# Substitutions in a nanobody against a bacterial glycosyltransferase

The target was a bacterial glycosyltransferase family 2 protein, possibly a single domain of it.

Target sequence: MASIIIPAHNEAAVIERTLRTVVPMLAEEDELILVANGCTDDTAGIARRYEPQVRVIETDVASKPHALNLGDQAARSFPRIYLDADIELKPEALPRLKAALQAETYLRPPPTR

Starting nanobody, numbered sequentially along the chain: QVQLVESGGGLVQPGGSLRLSCAASGFTSSIDNVGWFRQDPGKEREFVAALIGGGRIRAYADSVKGRFTISRDNAKNTLYLQMNNPKPEDTAVYYCARIDIEMGGDGLQIELYWGQGTQVTVSS

Backbone model:
Amino acid sequence: MASIIIPAHNEAAVIERTLRTVVPMLAEEDELILVANGCTDDTAGIARRYEPQVRVIETDVASKPHALNLGDQAARSFPRIYLDADIELKPEALPRLKAALQAETYLRPPPTR
Amino acid sequence: QVQLVESGGGLVQPGGSLRLSCAASGFTSSIDNVGWFRQDPGKEREFVAALIGGGRIRAYADSVKGRFTISRDNAKNTLYLQMNNPKPEDTAVYYCARIDIEMGGDGLQIELYWGQGTQVTVSS
């Protein structure tokens, strides 16, 4: 279970690629919140095509800290995972990350090389 | 020889601040996936914060969100945990970890490599 937050300012050129990658990796209990901050392009419109799997929040304030605060206020789960709007993730990257953040079975000292 | 060495622990008062450092040495390449974990006496080790993909992904646990900040200095190959407004329940041994995620023959494999830890004590 995680709340994934993407702050996005004028990312229309890349945001669909990012969402096409991230949305299929969401577990049913996960939530994905995209905050379009101070956008003058179609960032929010593109992101809304992925509702209800993507929850879209818009603000006129072009401020990343403000966007992150809005995302945090809307988020209901932990851990909080913040992704850049232009990130390109390999398949299974989010499930791997979530498992690593909870994994206790494989903790050990760094290997000798 | 690859090593992760935590430092910066010590005694801090509630409402103060402390910065933990994790120096990586002996690596032949940059470490992209790193994080901080902590362990209370008698409890299992718990996640605190992580930087994945060289910092393009950041993650925080509920217990520290809004108070702790993870960062790194790529030039120094050093990971930091800035601990603001610590509370007595933040008292623990803090571990820096390299996060290796591999696909094995039977599916996903997760390995965490960590140092010896640094003690943080928040006085009450």
């Amino acid at each position: 279970m995680a709340s994934i937050i993407i702050p996005a300012h004028n990312e229309a050129a890349v945001i669909e690629r990012t969402l096409r990658t991230v949305v299929p990796m969401l577990a049913e209990e996960d939530e994905l919140i995209l905050v379009a901050n101070g956008c003058t392009d179609d960032t929010a419109g593109i992101a809304r095509r992925y509702e209800p799997q993507v929850r879209v929040i818009e603000t006129d304030v072009a401020s990343k800290p403000h966007a992150l605060n809005l995302g945090d206020q809307a988020a209901r789960s932990f851990p909080r995972i913040y992704l850049d709007a232009d990130i390109e993730l390999k398949p299974e990257a989010l499930p791997r990350l979530k498992a690593a953040l909870q994994a206790e079975t494989y903790l050990r000292p760094p290997p000798t090389r | 020889q690859v090593q992760l060495v935590e430092s910066g622990g010590g005694l801090v008062q509630p409402g103060g601040s402390l910065r933990l450092s994790c120096a990586a040495s002996g690596f032949t390449s940059s470490i992209d996936n790193v994080g901080w974990f902590r362990q209370d006496p008698g409890k299992e080790r718990e996640f605190v914060a992580a930087l994945i993909g060289g910092g393009r992904i950041r993650a925080y646990a509920d217990s520290v969100k809004g108070r702790f900040t993870i960062s790194r200095d790529n030039a120094k190959n050093t990971l930091y945990l800035q601990m603001n407004n610590p509370k007595p329940e933040d008292t623990a041994v803090y571990y820096c970890a390299r996060i290796d995620i591999e696909m094995g023959g039977d599916g996903l494999q997760i390995e965490l490599y960590w140092g010896q830890g640094t003690q943080v004590t928040v006085s009450s």

All structures and binding effects here came from computation rather than measurement.

## Trial 1: R56M/I57L

The predicted verdict on R56M/I57L was that it destabilized binding. In the binder's CDR2 loop, methionine removed a positive charge and leucine reshaped a hydrophobic side chain. Neither version could be placed reliably on the target, so no contacts explained the difference. The starting nanobody remained the working design.

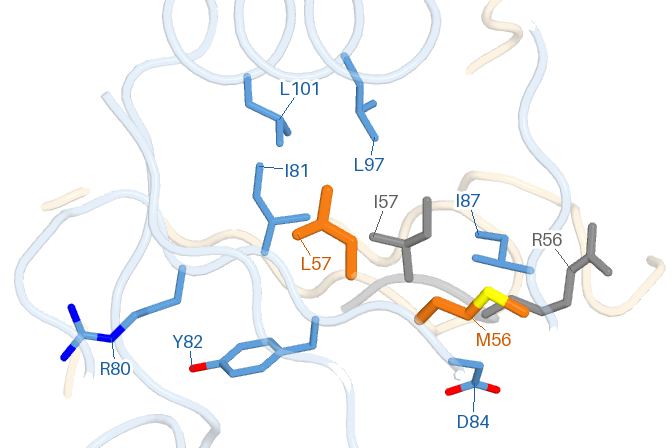
R56M/I57L near target Y82, D84, I87 and L97, with old side chains in gray, new ones in orange and target residues in blue. Dashes in these pictures mark polar contacts in a single prediction; the description keeps to bonds found in a majority of the models.

## Trial 2: I52W/R58T

I read I52W/R58T as a gain for predicted binding. The nanobody, previously without a reliable placement, now had a defined one. In CDR2, W52 rested against target L97, and T58 formed a backbone-to-backbone hydrogen bond with target strand residue Y82.

Tryptophan offers a broad hydrophobic face, and threonine favors the extended shape needed for strand pairing. Either could have helped, and both entered the working design.

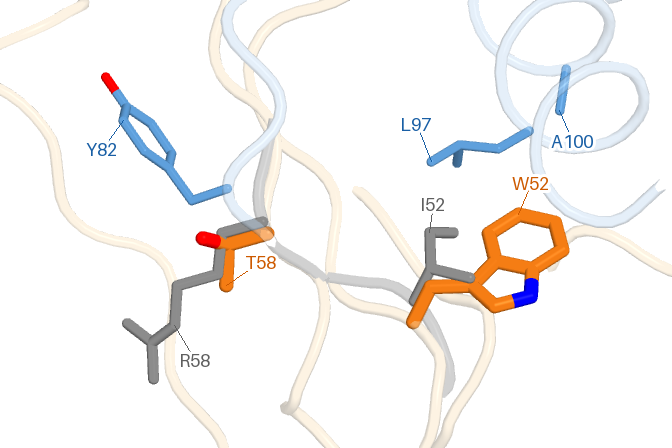
I52W/R58T with target Y82, L97 and A100.

## Trial 3: G53K/R56K/A59V/I101V

Computationally, the binder carrying G53K/R56K/A59V/I101V bound more favorably than the working design. In CDR2, K53 lay against target I87, which glycine had only grazed. Binder K56 kept arginine's backbone bond to target D84 and added a salt bridge to D86. Binder V59 reached beyond alanine's partner, target I81, to P79 and L101. In the CDR3 loop, V101 touched target R96 as isoleucine had.

Fuller packing and the new charge pair plausibly outweighed binder E44 coming near the like-charged target E104. All four substitutions were carried forward.

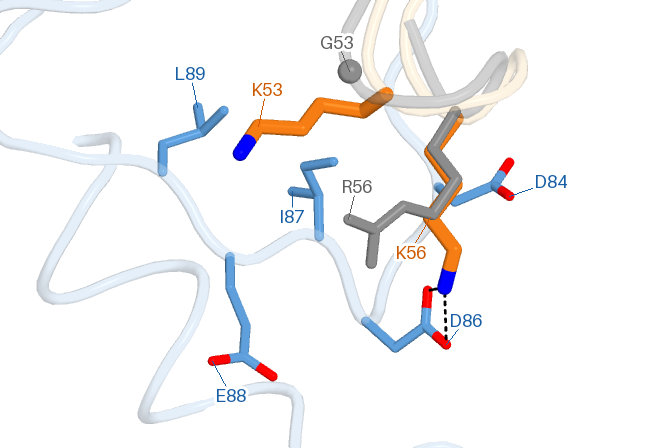
G53K and R56K with target D84, D86 and I87.

## Trial 4: V59A/E102G/L112H

What V59A/E102G/L112H did to predicted binding was weaken it. The binder shifted, and alanine at its position 59 kept target I81 but lost P79 and L101. In CDR3, G102 gave up a marginal contact with target R96, while H112 exchanged packing against target L107 for a hydrogen bond to the A100 backbone. Reduced hydrophobic contact was a plausible cost, and the substitutions were dropped.

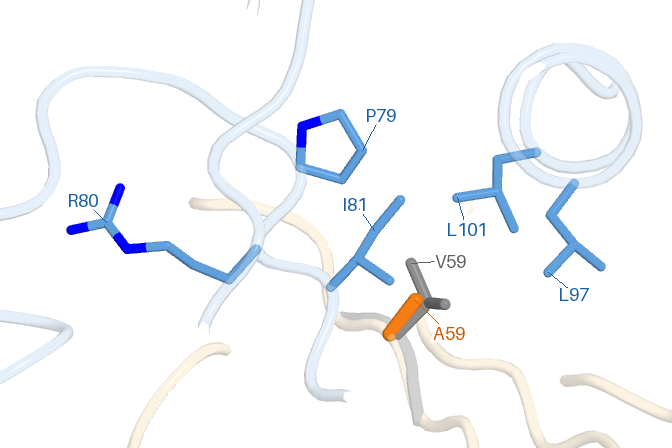
V59A with target P79, I81 and L101.

## Trial 5: K53S/V59D/G107N/L108I

For K53S/V59D/G107N/L108I, the computed verdict was strongly destabilizing. No reliable complex emerged, and the working design stood. Binder K53 had touched target I87, while G107 and L108 in CDR3 had engaged target R96. One suspect was V59D, since it put a charge where valine had met the target's nonpolar P79, I81 and L101.

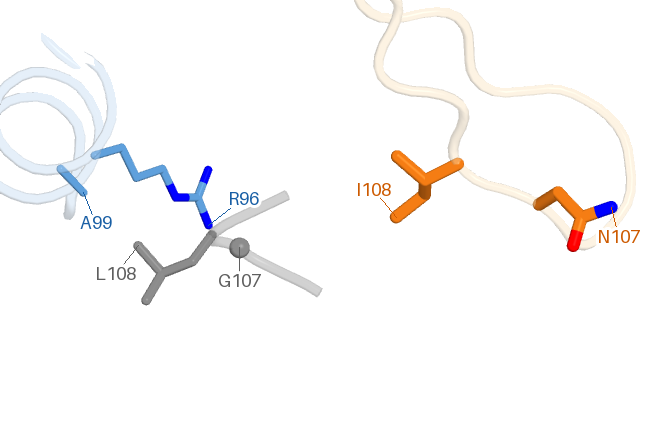
G107N and L108I overlaid on the earlier pose, beside target R96 and A99.

## Trial 6: T58K/V101I/E102P/I110L

As I saw it, T58K/V101I/E102P/I110L was a large loss for predicted binding. The variant had no dependable placement and was set aside. Previously, binder T58 had paired with target Y82, V101 had met target R96, and I110 had covered target A99 and A100. Losing threonine's strand preference or constraining CDR3 with proline might have been responsible.

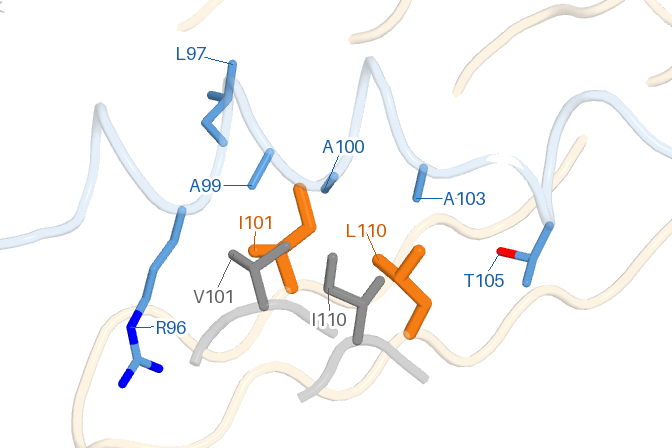
V101I and I110L with target R96, A99 and A100.

## Trial 7: K53Y/K56W/V101W

In the model, the K53Y/K56W/V101W binder bound far less favorably than the working design. Binder Y53 spread from target I87 to E88, L89 and A93, W101 stayed against target R96, and the framework gained contacts with target Y106 and L107.

However, binder W56 lost lysine's backbone bond to target D84 and its salt bridge to D86. Binder W52 and I57 also lost target L101 and L97, respectively. Extra aromatic surface apparently could not replace those interactions, and nothing was kept.

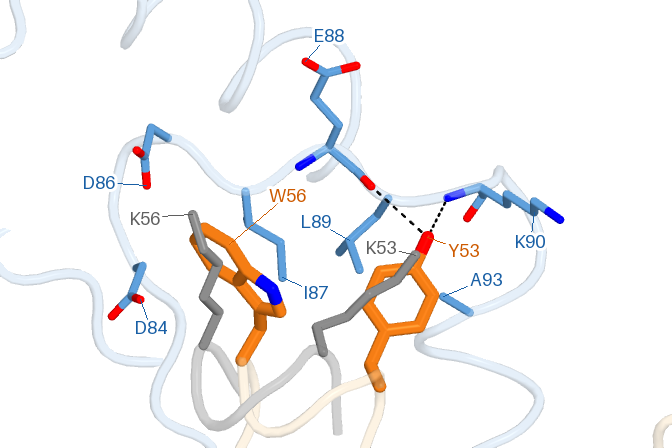
K53Y and K56W with target D84, D86, I87, E88 and L89.

## Trial 8: I99V/L112F

The predicted effect of I99V/L112F was to weaken binding sharply. In CDR3, I99 had only brushed target A100, and L112 had leaned on target L107. Those modest contacts did not explain why the variant could no longer be positioned with confidence. The working design was unchanged.

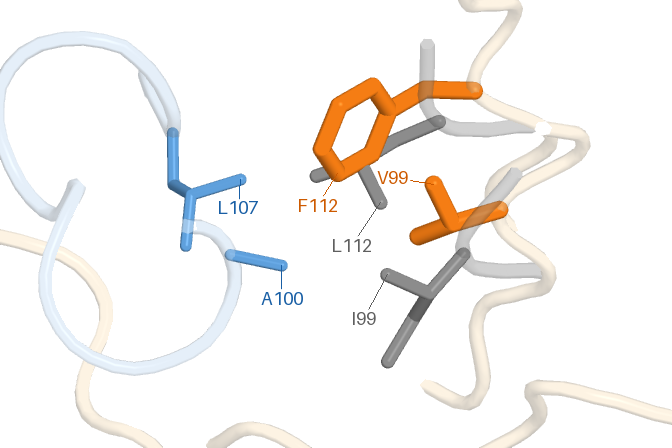
I99V/L112F overlaid on the earlier pose, beside target A100 and L107.

## Trial 9: K56P/T58R/I99F/V101I

K56P/T58R/I99F/V101I drew a prediction of strongly destabilized binding. It gave no trustworthy complex and was discarded. Binder K56 and T58 had bonded to the target backbone at D84 and Y82. Proline lacks both an amide hydrogen and lysine's charge, making it a likely poor fit here, although the other substitutions could also have contributed.

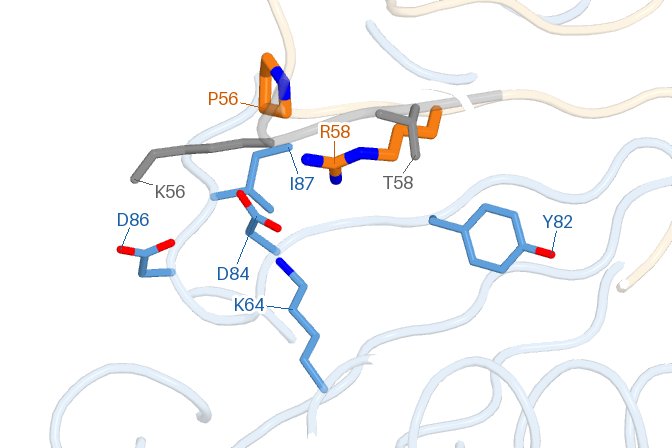
K56P and T58R with target Y82, D84 and D86.

## Trial 10: K56N/T58F/G107Q

To my eye, K56N/T58F/G107Q was a heavy loss for modelled binding. Its placement was uncertain, and it was not kept. Asparagine could not reproduce the salt bridge from binder K56 to target D86. The other substitutions might have disturbed the backbone hydrogen bonds that binder T58 and G107 had made with target Y82 and R96.

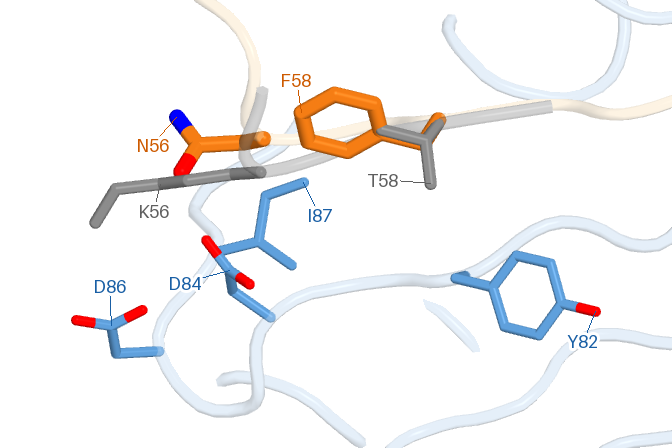
K56N and T58F with target Y82, D84, D86 and I87.

## Trial 11: I57K/T58W/G107W

By calculation, the I57K/T58W/G107W binder bound much less favorably than the working design, which stayed in place. No clear binding mode remained. In CDR2, I57 had nestled among target L83, I87 and L97, an oily setting probably ill suited to lysine. Bulky tryptophans might also have disrupted the binder's backbone bonds at 58 and 107.

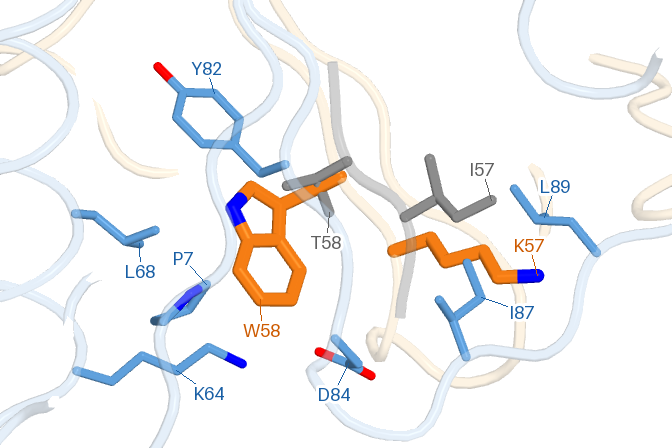
I57K and T58W with target Y82, D84, I87 and L89.

## Trial 12: G104D/I110P/L112F

What G104D/I110P/L112F did to predicted binding was strengthen it greatly, and all three CDR3 substitutions joined the working design. The binder shifted, and its D104 met target K90, where glycine had had no stable partner. Binder P110 covered target A100 and T105 instead of A99 and A100. Binder F112 left target L107 for A100, T105 and Y106.

In the framework, F37 and R45 engaged target Y106, while E44 moved away from target E104 and met L107. Proline may have shaped the loop to seat the phenylalanine ring. L112F had also appeared in the large loss of trial 8, so it could not simply take the credit.

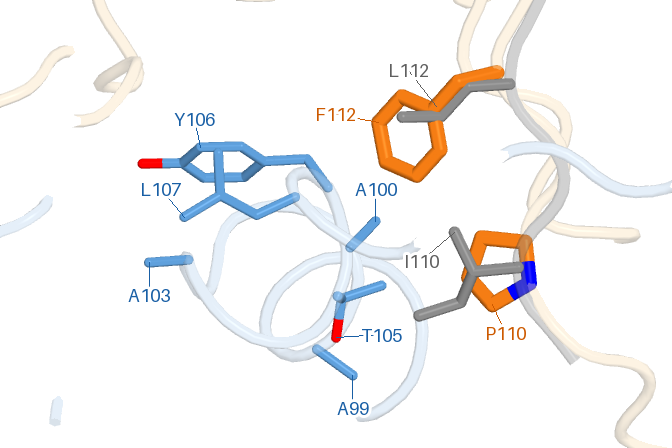
I110P and L112F with target A100, T105, Y106 and L107.

## Trial 13: E102D/G105V/G107L

The modelled verdict on E102D/G105V/G107L was destabilizing, and it was dropped. In the working design, the backbones of binder E102 and G105 had hydrogen-bonded to target R96. Now D102 only skimmed that arginine, and the binder's V105 and L107 made no lasting contact. Binder Q109 also lost its bond to target R108. Replacing the glycines may have restricted the turns CDR3 could make.

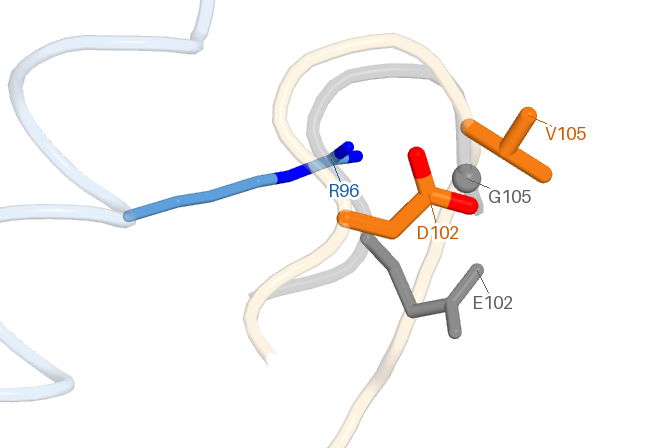
E102D and G105V with target R96.

## Trial 14: I57T/G105Q/D106V/F112I

I took I57T/G105Q/D106V/F112I as a major loss for predicted binding. It lacked a credible placement and went no further. Threonine offered less hydrophobic surface than binder I57 had presented to target L83, I87 and L97, and F112I removed the ring beside target Y106. Weakening both loops together was a plausible cause.

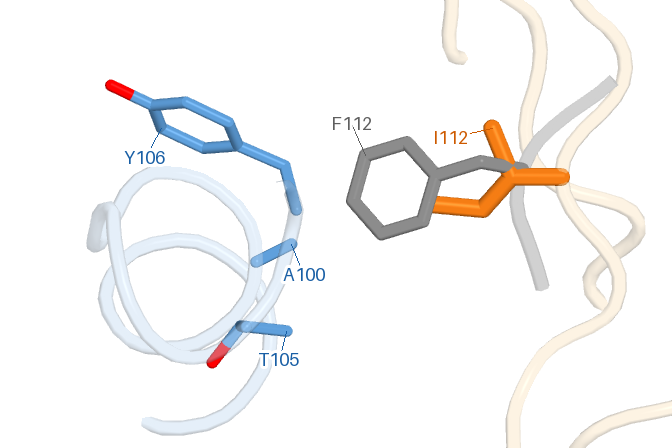
F112I overlaid on the earlier pose, beside target A100, T105 and Y106.

## Trial 15: I99V/P110V

Computationally, the I99V/P110V binder bound far less favorably than the working design, which was retained. The variant's position was unresolved. Binder P110 had sat against target A100 and T105, and valine might have loosened the loop there. Binder I99 had only grazed target A100 and L101, yet both trials containing I99V fared badly. It might have supported the loop's shape, though it was never changed alone.

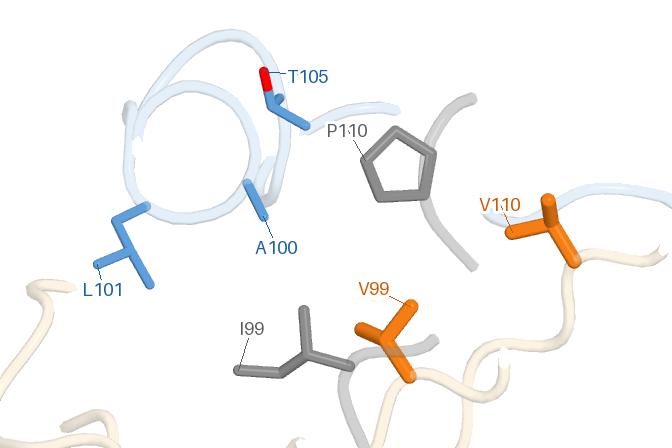
I99V/P110V overlaid on the earlier pose, beside target A100, L101 and T105.

## Trial 16: D104N/G105Y

What D104N/G105Y did to computed binding was weaken it severely. Binder N104 lost aspartate's contact with target K90, and Y105 lost glycine's backbone bond to target R96. The nanobody shifted, giving up framework hydrogen bonds to target Y106 and packing against L107. Lost charge or added bulk in CDR3 seemed to have effects well beyond the loop, and neither substitution was kept.

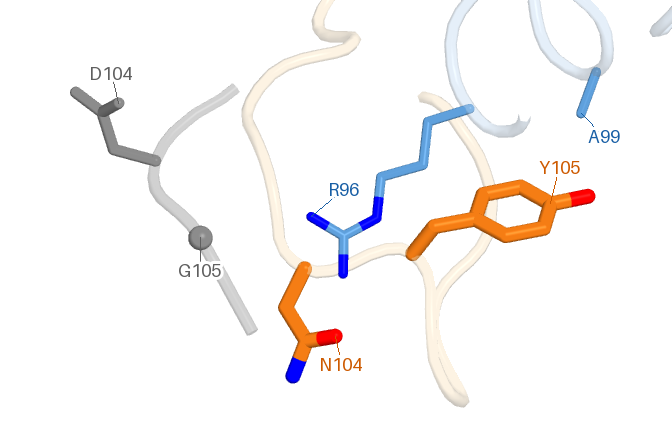
D104N/G105Y near target R96 and A99, with the old binder overlaid on the new pose.

## Trial 17: V59F/E102Y

For V59F/E102Y, the prediction was a large destabilization of binding. No convincing complex formed, so the working design stood. Phenylalanine may have been too large for the space binder V59 had filled among target P79, I81 and L101. Alternatively, tyrosine could have upset the backbone bond from binder position 102 to target R96.

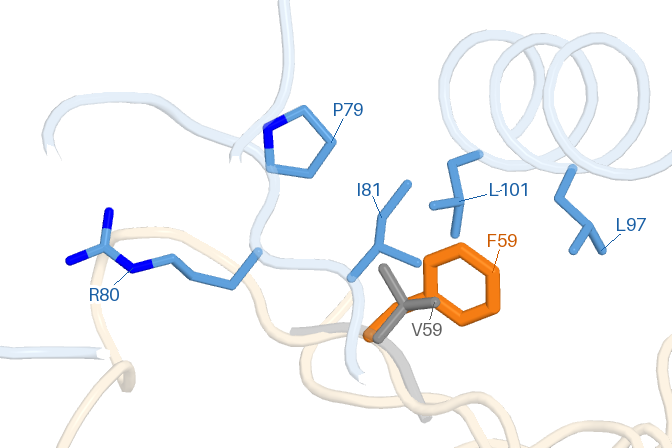
V59F with target P79, I81 and L101.

## Trial 18: K53R/D104Q/G105T/F112V

In my reading, K53R/D104Q/G105T/F112V was a steep loss for predicted binding. It could not be placed reliably and was left behind. Arginine preserved the charge of binder K53, which had touched target I87 and bonded to the E88 backbone. The CDR3 substitutions looked more disruptive, removing the acid near target K90, the glycine at target R96 and the ring against target Y106.

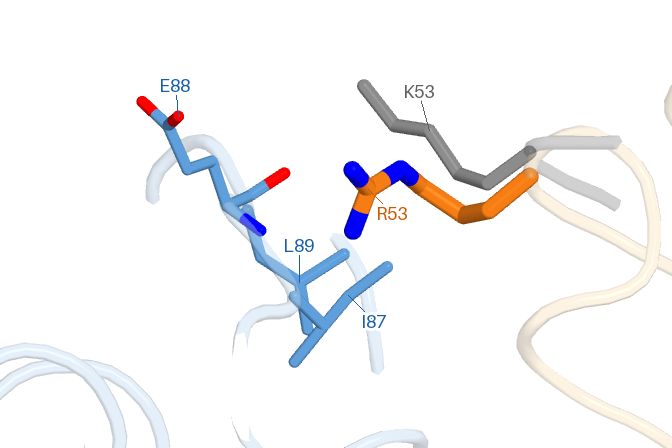
K53R overlaid on the earlier pose, beside target I87, E88 and L89.

## Trial 19: I57N/T58I/V101L/G105I

In the model, the I57N/T58I/V101L/G105I binder bound much less favorably than the working design. It had no well-defined placement and was not adopted. Polar asparagine probably suited target L83, I87 and L97 less well than binder I57 had. Replacing binder G105 with a branched residue might also have strained the backbone that had bonded to target R96.

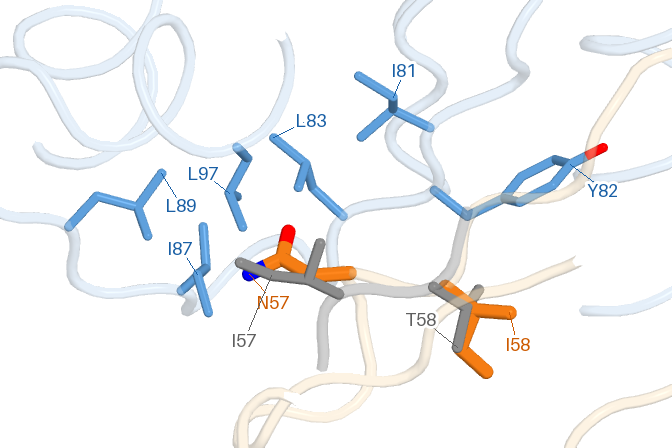
I57N and T58I overlaid on the earlier pose, beside target Y82, L83, I87 and L97.

## The resulting design

The best design came from trial 12 and carried I52W/G53K/R56K/R58T/A59V/I101V/G104D/I110P/L112F. It was predicted to bind far better than the start, with a confidently modelled interface.

Final sequence: QVQLVESGGGLVQPGGSLRLSCAASGFTSSIDNVGWFRQDPGKEREFVAALWKGGKITVYADSVKGRFTISRDNAKNTLYLQMNNPKPEDTAVYYCARIDVEMDGDGLQPEFYWGQGTQVTVSS

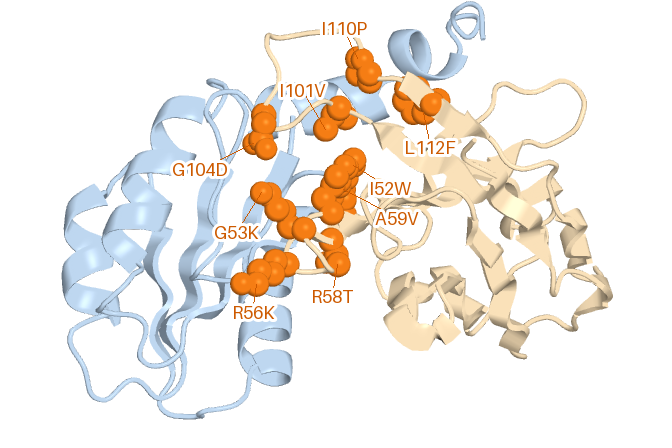
The whole final complex, with the target in pale blue, the binder in pale orange and side chains that differ from the start as orange spheres.

## What this target wants from a binder

The predictions favored backbone pairing from binder positions 56, 58 and 60 to target D84, Y82 and R80, with threonine at 58 and a lysine at 56 to reach target D86. Alongside, they favored hydrophobic side chains of fitting size: W52 against target L97 and L101, I57 among target L83, I87 and L97, and V59 against target P79, I81 and L101. Binder K53 added cover over target I87.

In CDR3, they favored a backbone able to hydrogen-bond to target R96, an aspartate at 104 near target K90, and proline at 110 with an aromatic ring at 112 over target A100 and T105. Framework F37, R45, F47 and W114 completed the interface around target Y106.

Because substitutions always came in groups, the cautions are inferences. The predictions disfavored designs with polar residues at binder position 57, a smaller, charged or bulky replacement for V59, no positive charge at 56, or replacements for T58, I99 and the glycines at 105 and 107.